# Changing a minibinder against a MaoC family dehydratase

The target is a MaoC family dehydratase from Alphaproteobacteria.

Target sequence: MSGRYIEDYTVGEVIVAPSISFDEDYIIGFAQEYDPQGIHIDRDYAENGPFSGLIASGFQTVAASFASFLRMGYFVETSLAGPGMDEIRWVKPVRPGDSLTPHITVAEARVSKSKPDRGILHLAWDVRNQDGETVLTMSSMTMIKARNG

Starting binder sequence: SMIEMKELVIEMMEGKVAEYRAQLDSGEPIDDPEEISHIRAWKKMAEKRLASLREEVKTASEERRPYIERLIELTEELLEIANALLERAANQ

All structures and binding outcomes here are computed predictions, with no laboratory measurement behind them.

## Step 1: valine in place of Met5, alanine in place of Leu8

In the binder's first helix, Met5 rests on the target's Ala81, Pro83 and Met143, and Leu8 on the target's Arg118, Ile120 and Met143. What do these changes do to binding?

Result: They impair predicted binding, so the starting design remains the incumbent, the best so far. The variant has no reliable placement on the target. The shorter side chains probably leave a hydrophobic patch poorly covered, though their effects cannot be separated.

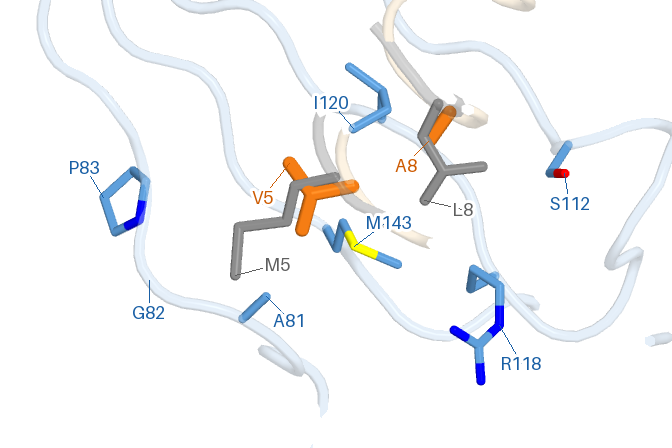
Valine in place of Met5 and alanine in place of Leu8, with old side chains gray, new ones orange, and target residues, including Pro83, Ile120 and Met143, blue. Throughout, dashed lines are the polar contacts of just the one model drawn; the discussion ignores those that don't recur across predictions.

## Step 2: aspartate in place of Glu19, phenylalanine in place of His38, glutamine in place of Lys48

The binder's Glu19 forms a salt bridge with target Arg110 but lies near the like-charged target Glu108. In the binder's second helix, His38 grazes target Val11 and Gly12, and Lys48 grazes target Glu87. Is it true that these changes would impair recognition?

Result: Not true; predicted recognition improves, and all three are kept. Asp19 holds the bridge without crowding target Glu108, Phe38 lies against target Val11, Gly12 and Ala107, and Gln48 still only brushes target Glu87. Less repulsion and better hydrophobic packing may both help, even though the binder's Glu4 and Lys16 lose salt bridges.

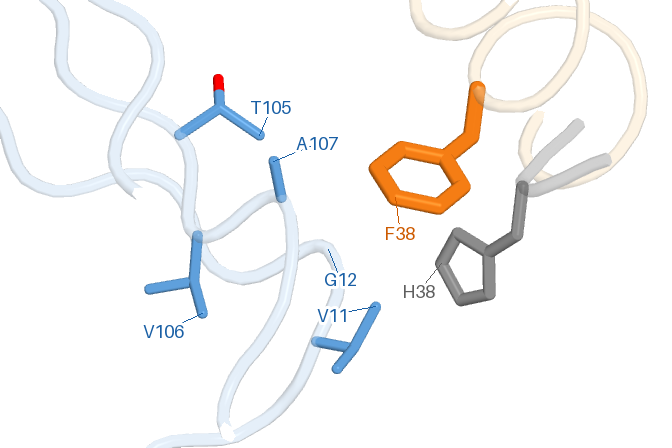
Phenylalanine in place of His38, beside the target's Val11, Gly12 and Ala107.

## Step 3: leucine in place of Val9, glutamine in place of Gly15, glutamate in place of Asp19

The binder's Val9 touches target Met141, while Gly15 and Asp19 hold target Arg110 through a backbone hydrogen bond and a salt bridge, respectively. Do these changes strengthen binding?

Result: No, predicted binding gets much weaker, and the incumbent stays. No dependable arrangement emerges. All three side chains grow, so crowding is plausible, perhaps where glycine lets the helix approach the arginine.

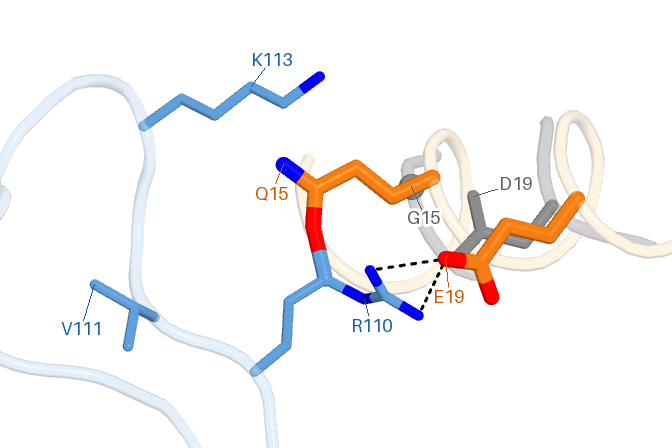
Glutamine in place of Gly15 and glutamate in place of Asp19, near the target's Arg110 and Lys113.

## Step 4: valine in place of Asp19

The binder's Asp19 pairs with the target's Arg110. Would valine here be a gain or a loss for binding?

Result: A large predicted loss, so aspartate stays. The binder's position on the target becomes uncertain. Valine cannot form a salt bridge and suits helices only modestly; the lost charge pair is the likelier cause.

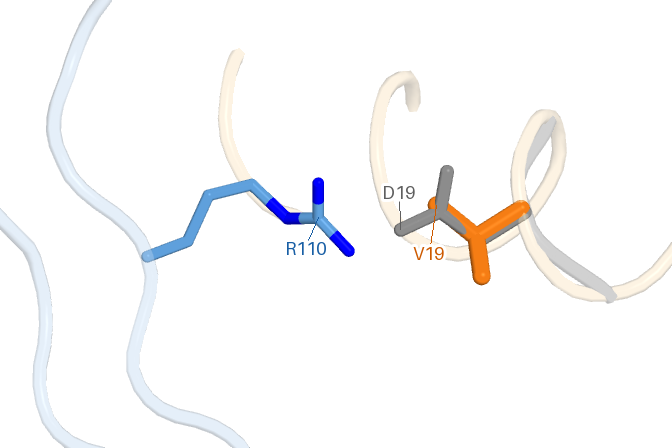
Valine in place of Asp19, overlaid on the incumbent's pose beside the target's Arg110.

## Step 5: threonine in place of Lys16, glutamate in place of Met45

The binder's Lys16 leans on target Glu108, and Met45, in the second helix, on target Ala124. Do these changes bring stronger binding than the incumbent's?

Result: No, modelled binding weakens sharply, and both are dropped. No convincing complex is predicted. Removing a positive charge beside an acid could hurt, as could pressing a carboxylate against a nonpolar surface.

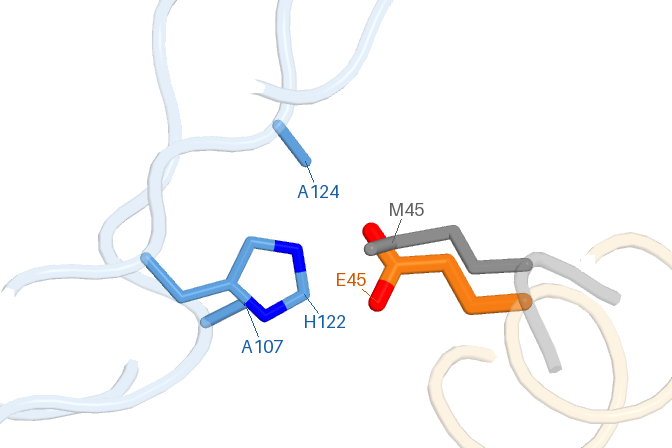
Glutamate in place of Met45, near the target's Ala107, His122 and Ala124.

## Step 6: isoleucine in place of Met5, alanine in place of both Glu11 and Arg49

The binder's Met5 touches target Pro83 and Met143. Its Glu11 hydrogen bonds to the target loop from Ser112 to Ser114, and its Arg49 forms salt bridges with target Asp86 and Glu87. What happens to binding?

Result: It is predicted to be severely impaired, and the incumbent stands. The variant cannot be placed with confidence. Alanine supplies neither set of polar interactions, a likely cost, although isoleucine may contribute too.

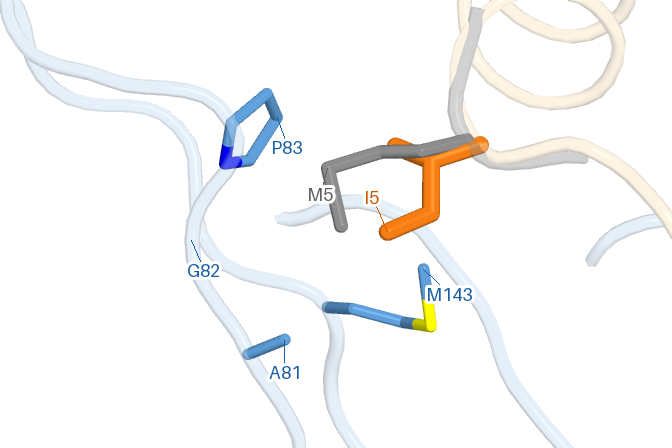
Isoleucine in place of Met5, overlaid on the incumbent's pose near the target's Pro83 and Met143.

## Step 7: glutamate in place of Asp19, valine in place of Phe38, proline in place of Glu62

The binder's Asp19 pairs with target Arg110, and Phe38 covers target Val11, Gly12 and Ala107. Glu62, in a binder loop, has no lasting target contact. Is it true that these changes would impair recognition?

Result: True, predicted recognition is impaired, and none is kept. Glu19 retains the bridge but again approaches target Glu108, Val38 reaches only target Val11, and Pro62 stays clear of the interface. Renewed repulsion and thinner packing may outweigh polar contacts regained elsewhere.

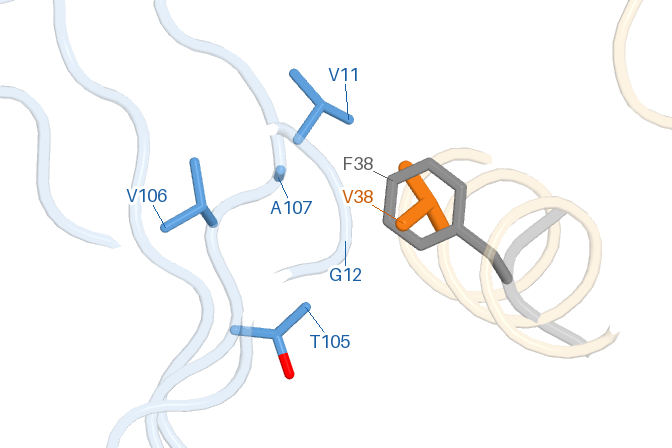
Valine in place of Phe38, near the target's Val11, Gly12 and Ala107.

## Step 8: aspartate in place of Lys16, tryptophan in place of Asp19, leucine in place of Trp42

The binder's Lys16 touches target Glu108 and Asp19 pairs with target Arg110, while Trp42 has no persistent target contact in the incumbent. Do these changes strengthen binding?

Result: No, computed binding is far weaker, and all are discarded. There is no trustworthy bound structure to inspect. The variant gives up the charge pair and probably sets one acid against another at target Glu108.

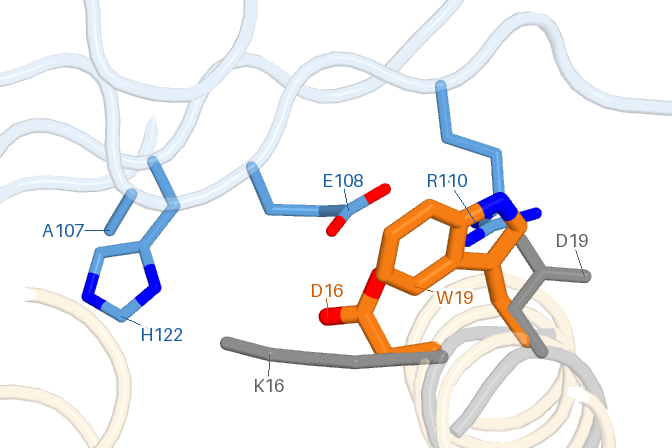
Aspartate in place of Lys16 and tryptophan in place of Asp19, overlaid on the incumbent's pose near the target's Glu108 and Arg110.

## Step 9: glutamate in place of Leu71

Leu71, in the binder's third helix, makes no consistent contact with the target. Would glutamate be a gain or a loss for binding?

Result: A predicted gain, and this variant becomes the incumbent. Glu71 also stays off the target. The binder's Met5 and Arg49 lose their packing against target Pro83 and Asp86, respectively. The contacts do not explain the improvement.

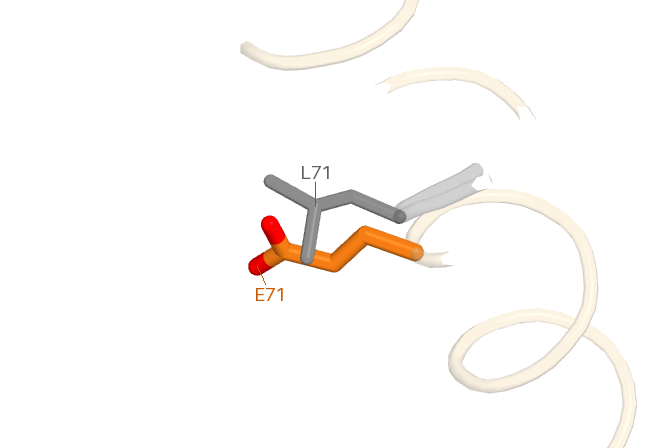
Glutamate in place of Leu71, with no target residue near enough to draw.

## Step 10: arginine in place of Lys16

The binder's Lys16 lies against the target's Glu108. Does arginine bring stronger binding than the incumbent's?

Result: No, predicted binding weakens, so lysine stays. Yet Arg16 keeps the packing and adds a salt bridge to target Glu108 and a hydrogen bond to target His122. These contacts leave the decline unexplained, a reminder that added interactions need not improve a design.

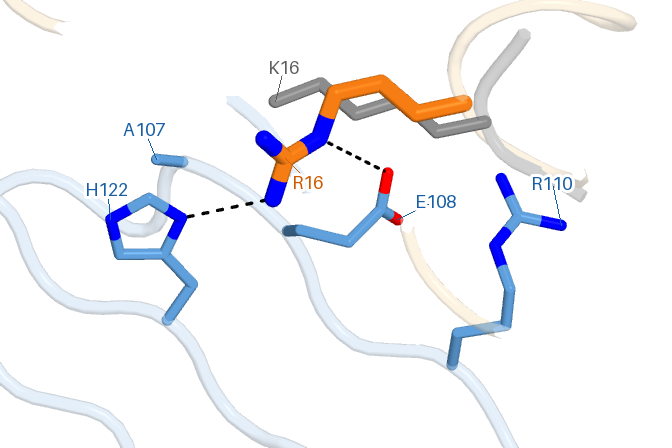
Arginine in place of Lys16, near the target's Glu108, Arg110 and His122.

## Step 11: isoleucine in place of Met5, glutamate in place of Asp19

The binder's Met5 now touches only target Met143, and Asp19 still pairs with target Arg110. What do these conservative changes do to binding?

Result: They greatly impair predicted binding and are dropped. Ile5 touches target Pro83 and Met143, while Glu19 keeps the bridge but nears target Glu108. Repulsion may contribute, as may isoleucine's branching close to the helix backbone, but neither change is tested alone.

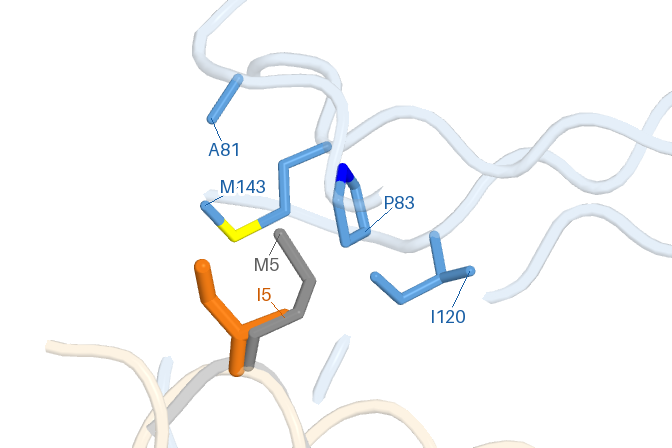
Isoleucine in place of Met5, near the target's Pro83, Ile120 and Met143.

## Step 12: aspartate in place of Glu4, glutamine in place of Arg49

The binder's Glu4 lies along target Lys115 and forms a salt bridge with it, while Arg49 pairs with target Glu87. Is it true that these changes would impair recognition?

Result: True, predicted recognition suffers greatly, and the incumbent holds. The variant finds no well-defined position. Aspartate has less reach and glutamine has no charge, so both salt bridges may be compromised.

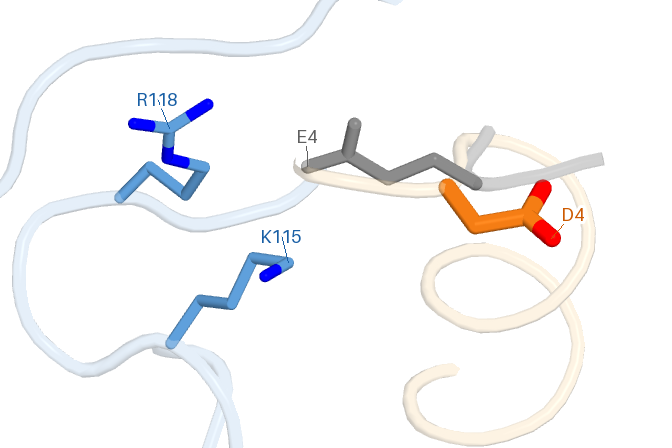
Aspartate in place of Glu4, overlaid on the incumbent's pose near the target's Lys115 and Arg118.

## Step 13: lysine in place of Leu8

The binder's Leu8 nestles against the target's Ile120 and Met143. Does lysine strengthen binding?

Result: No, modelled binding gets much weaker, and leucine is retained. No reliable complex emerges. Lysine would put a charge on a hydrophobic patch near the target's positive Lys115 and Arg118. A need for nonpolar bulk here would also fit the alanine variant in step 1.

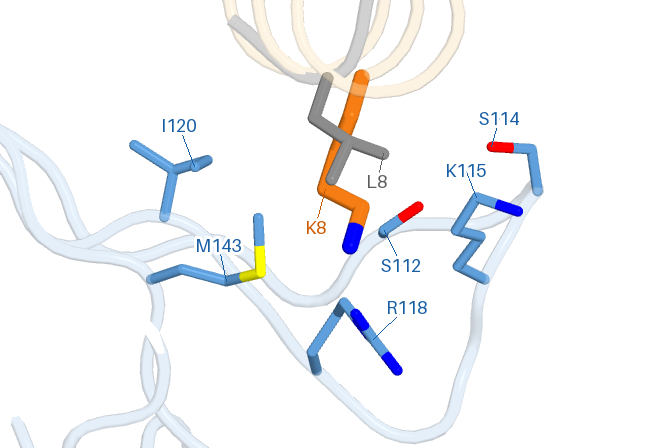
Lysine in place of Leu8, overlaid on the incumbent's pose near the target's Arg118, Ile120 and Met143.

## Step 14: aspartate in place of Met12, asparagine in place of Asp19

The binder's Met12 sits among target Glu108, Arg110, Ile120 and Met141. Its backbone hydrogen bonds to that arginine, which also pairs with binder Asp19. Would these changes be a gain or a loss?

Result: A large loss in predicted binding, so neither is kept. The bound arrangement is uncertain. Asp12 probably sacrifices hydrophobic packing and brings an acid near target Glu108, while neutral Asn19 cannot form a salt bridge.

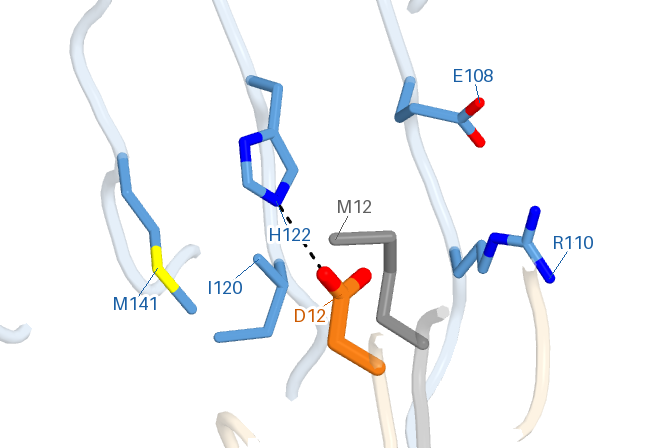
Aspartate in place of Met12, near the target's Glu108, Arg110, Ile120 and Met141.

## Step 15: histidine in place of Glu11, phenylalanine in place of Met12, aspartate in place of Arg49

The binder's Glu11 hydrogen bonds to target Ser112, Lys113 and Ser114. Its Met12 contacts target Glu108, Arg110, Ile120 and Met141, and its Arg49 pairs with target Glu87. Do these changes bring stronger binding than the incumbent's?

Result: No, predicted binding weakens greatly, and the incumbent remains. Without a credible placement, the cause is open: lost loop hydrogen bonds, a rigid ring fitting poorly, or repulsion between Asp49 and target Glu87.

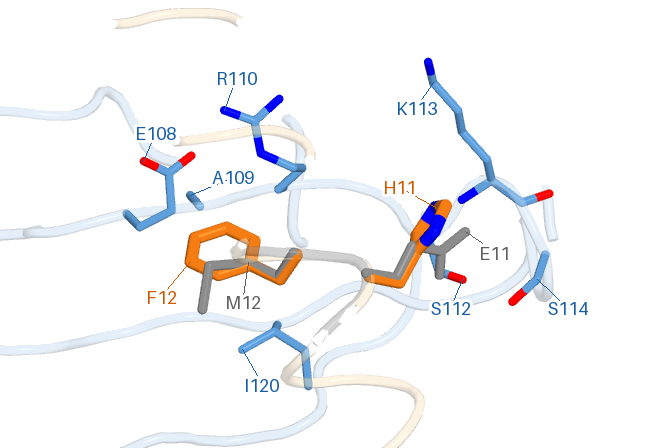
Histidine in place of Glu11 and phenylalanine in place of Met12, overlaid on the incumbent's pose near the target's Arg110, Ser112 and Ser114.

## Step 16: phenylalanine in place of Met5, leucine in place of Ala41

The binder's Met5 touches target Met143, while Ala41, in the second helix, has no regular target contact. What do these changes do to binding?

Result: They enhance predicted binding, and both are carried forward. Phe5 spreads across target Pro83, Ile120, Met141 and Met143, and Leu41 reaches target Thr105 and Ala124. The binder's Met2 also meets target Pro83. Broader hydrophobic coverage is the likely reason, though the credit cannot be divided.

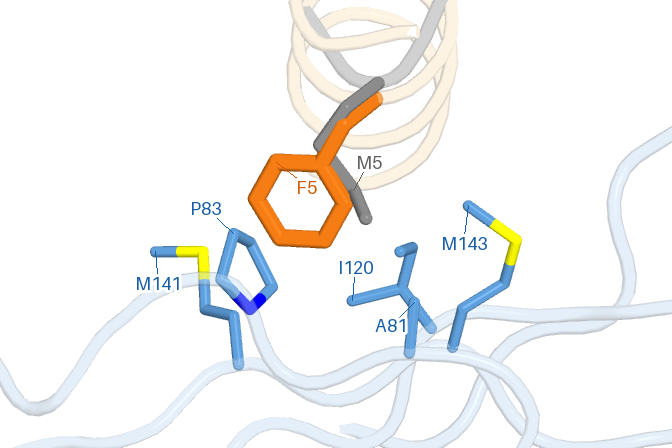
Phenylalanine in place of Met5, near the target's Pro83, Ile120, Met141 and Met143.

## Step 17: methionine in place of Lys6, asparagine in place of Gln48

The binder's Lys6, in the first helix, has no stable target contact, and Gln48 now rests on target Glu87. Is it true that these changes would impair recognition?

Result: Not true; predicted recognition improves, and both are kept. Met6 stays off the target, Asn48 still touches target Glu87, and the binder's Leu8 gains contact with target Lys115. These small shifts offer no clear explanation.

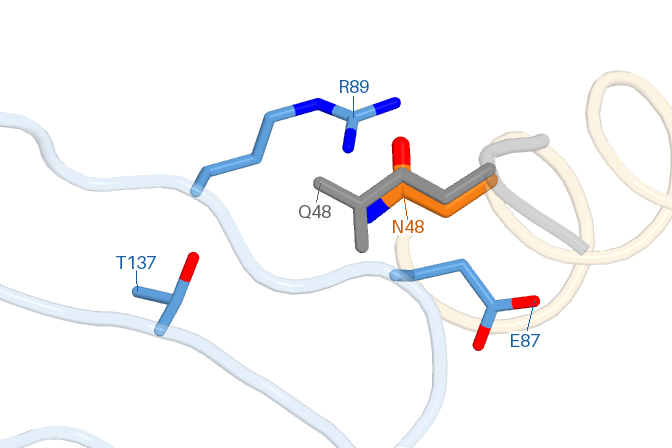
Asparagine in place of Gln48, near the target's Glu87, Arg89 and Thr137.

## The final design and what the predictions favor

The design from step 17 is the best overall, with far better predicted binding than the start. It carries Phe5, Met6, Asp19, Phe38, Leu41, Asn48 and Glu71.

Final sequence: SMIEFMELVIEMMEGKVADYRAQLDSGEPIDDPEEISFIRLWKKMAENRLASLREEVKTASEERRPYIEREIELTEELLEIANALLERAANQ

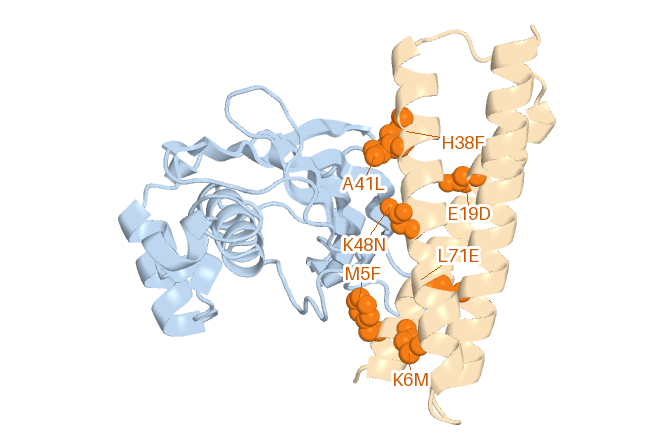
The whole final complex, with the target pale blue, the binder pale orange, and side chains that differ from the start as orange spheres.

The predictions favor a first helix that lays sizeable nonpolar side chains, Phe5, Leu8 and Met12, over the target's Pro83, Ile120, Met141 and Met143. They also favor a second helix whose Phe38, Leu41 and Met45 cover the target surface around Val11, Thr105, Ala107 and Ala124.

Around this packing, the favored designs match the target's polar groups: a short acid at binder position 19 for target Arg110, glutamate at 11 for the target's Ser112 loop, glutamate at 4 for target Lys115, lysine at 16 beside target Glu108, and arginine at 49 for target Asp86 and Glu87. They also keep glycine at 15.

Single changes argue most directly against lysine at binder position 8, valine at 19 and arginine at 16. More tentatively, because those changes come in groups, the predictions disfavor shrinking or charging the hydrophobic contacts, removing the polar partners, or lengthening Asp19 to a glutamate that approaches the target's Glu108.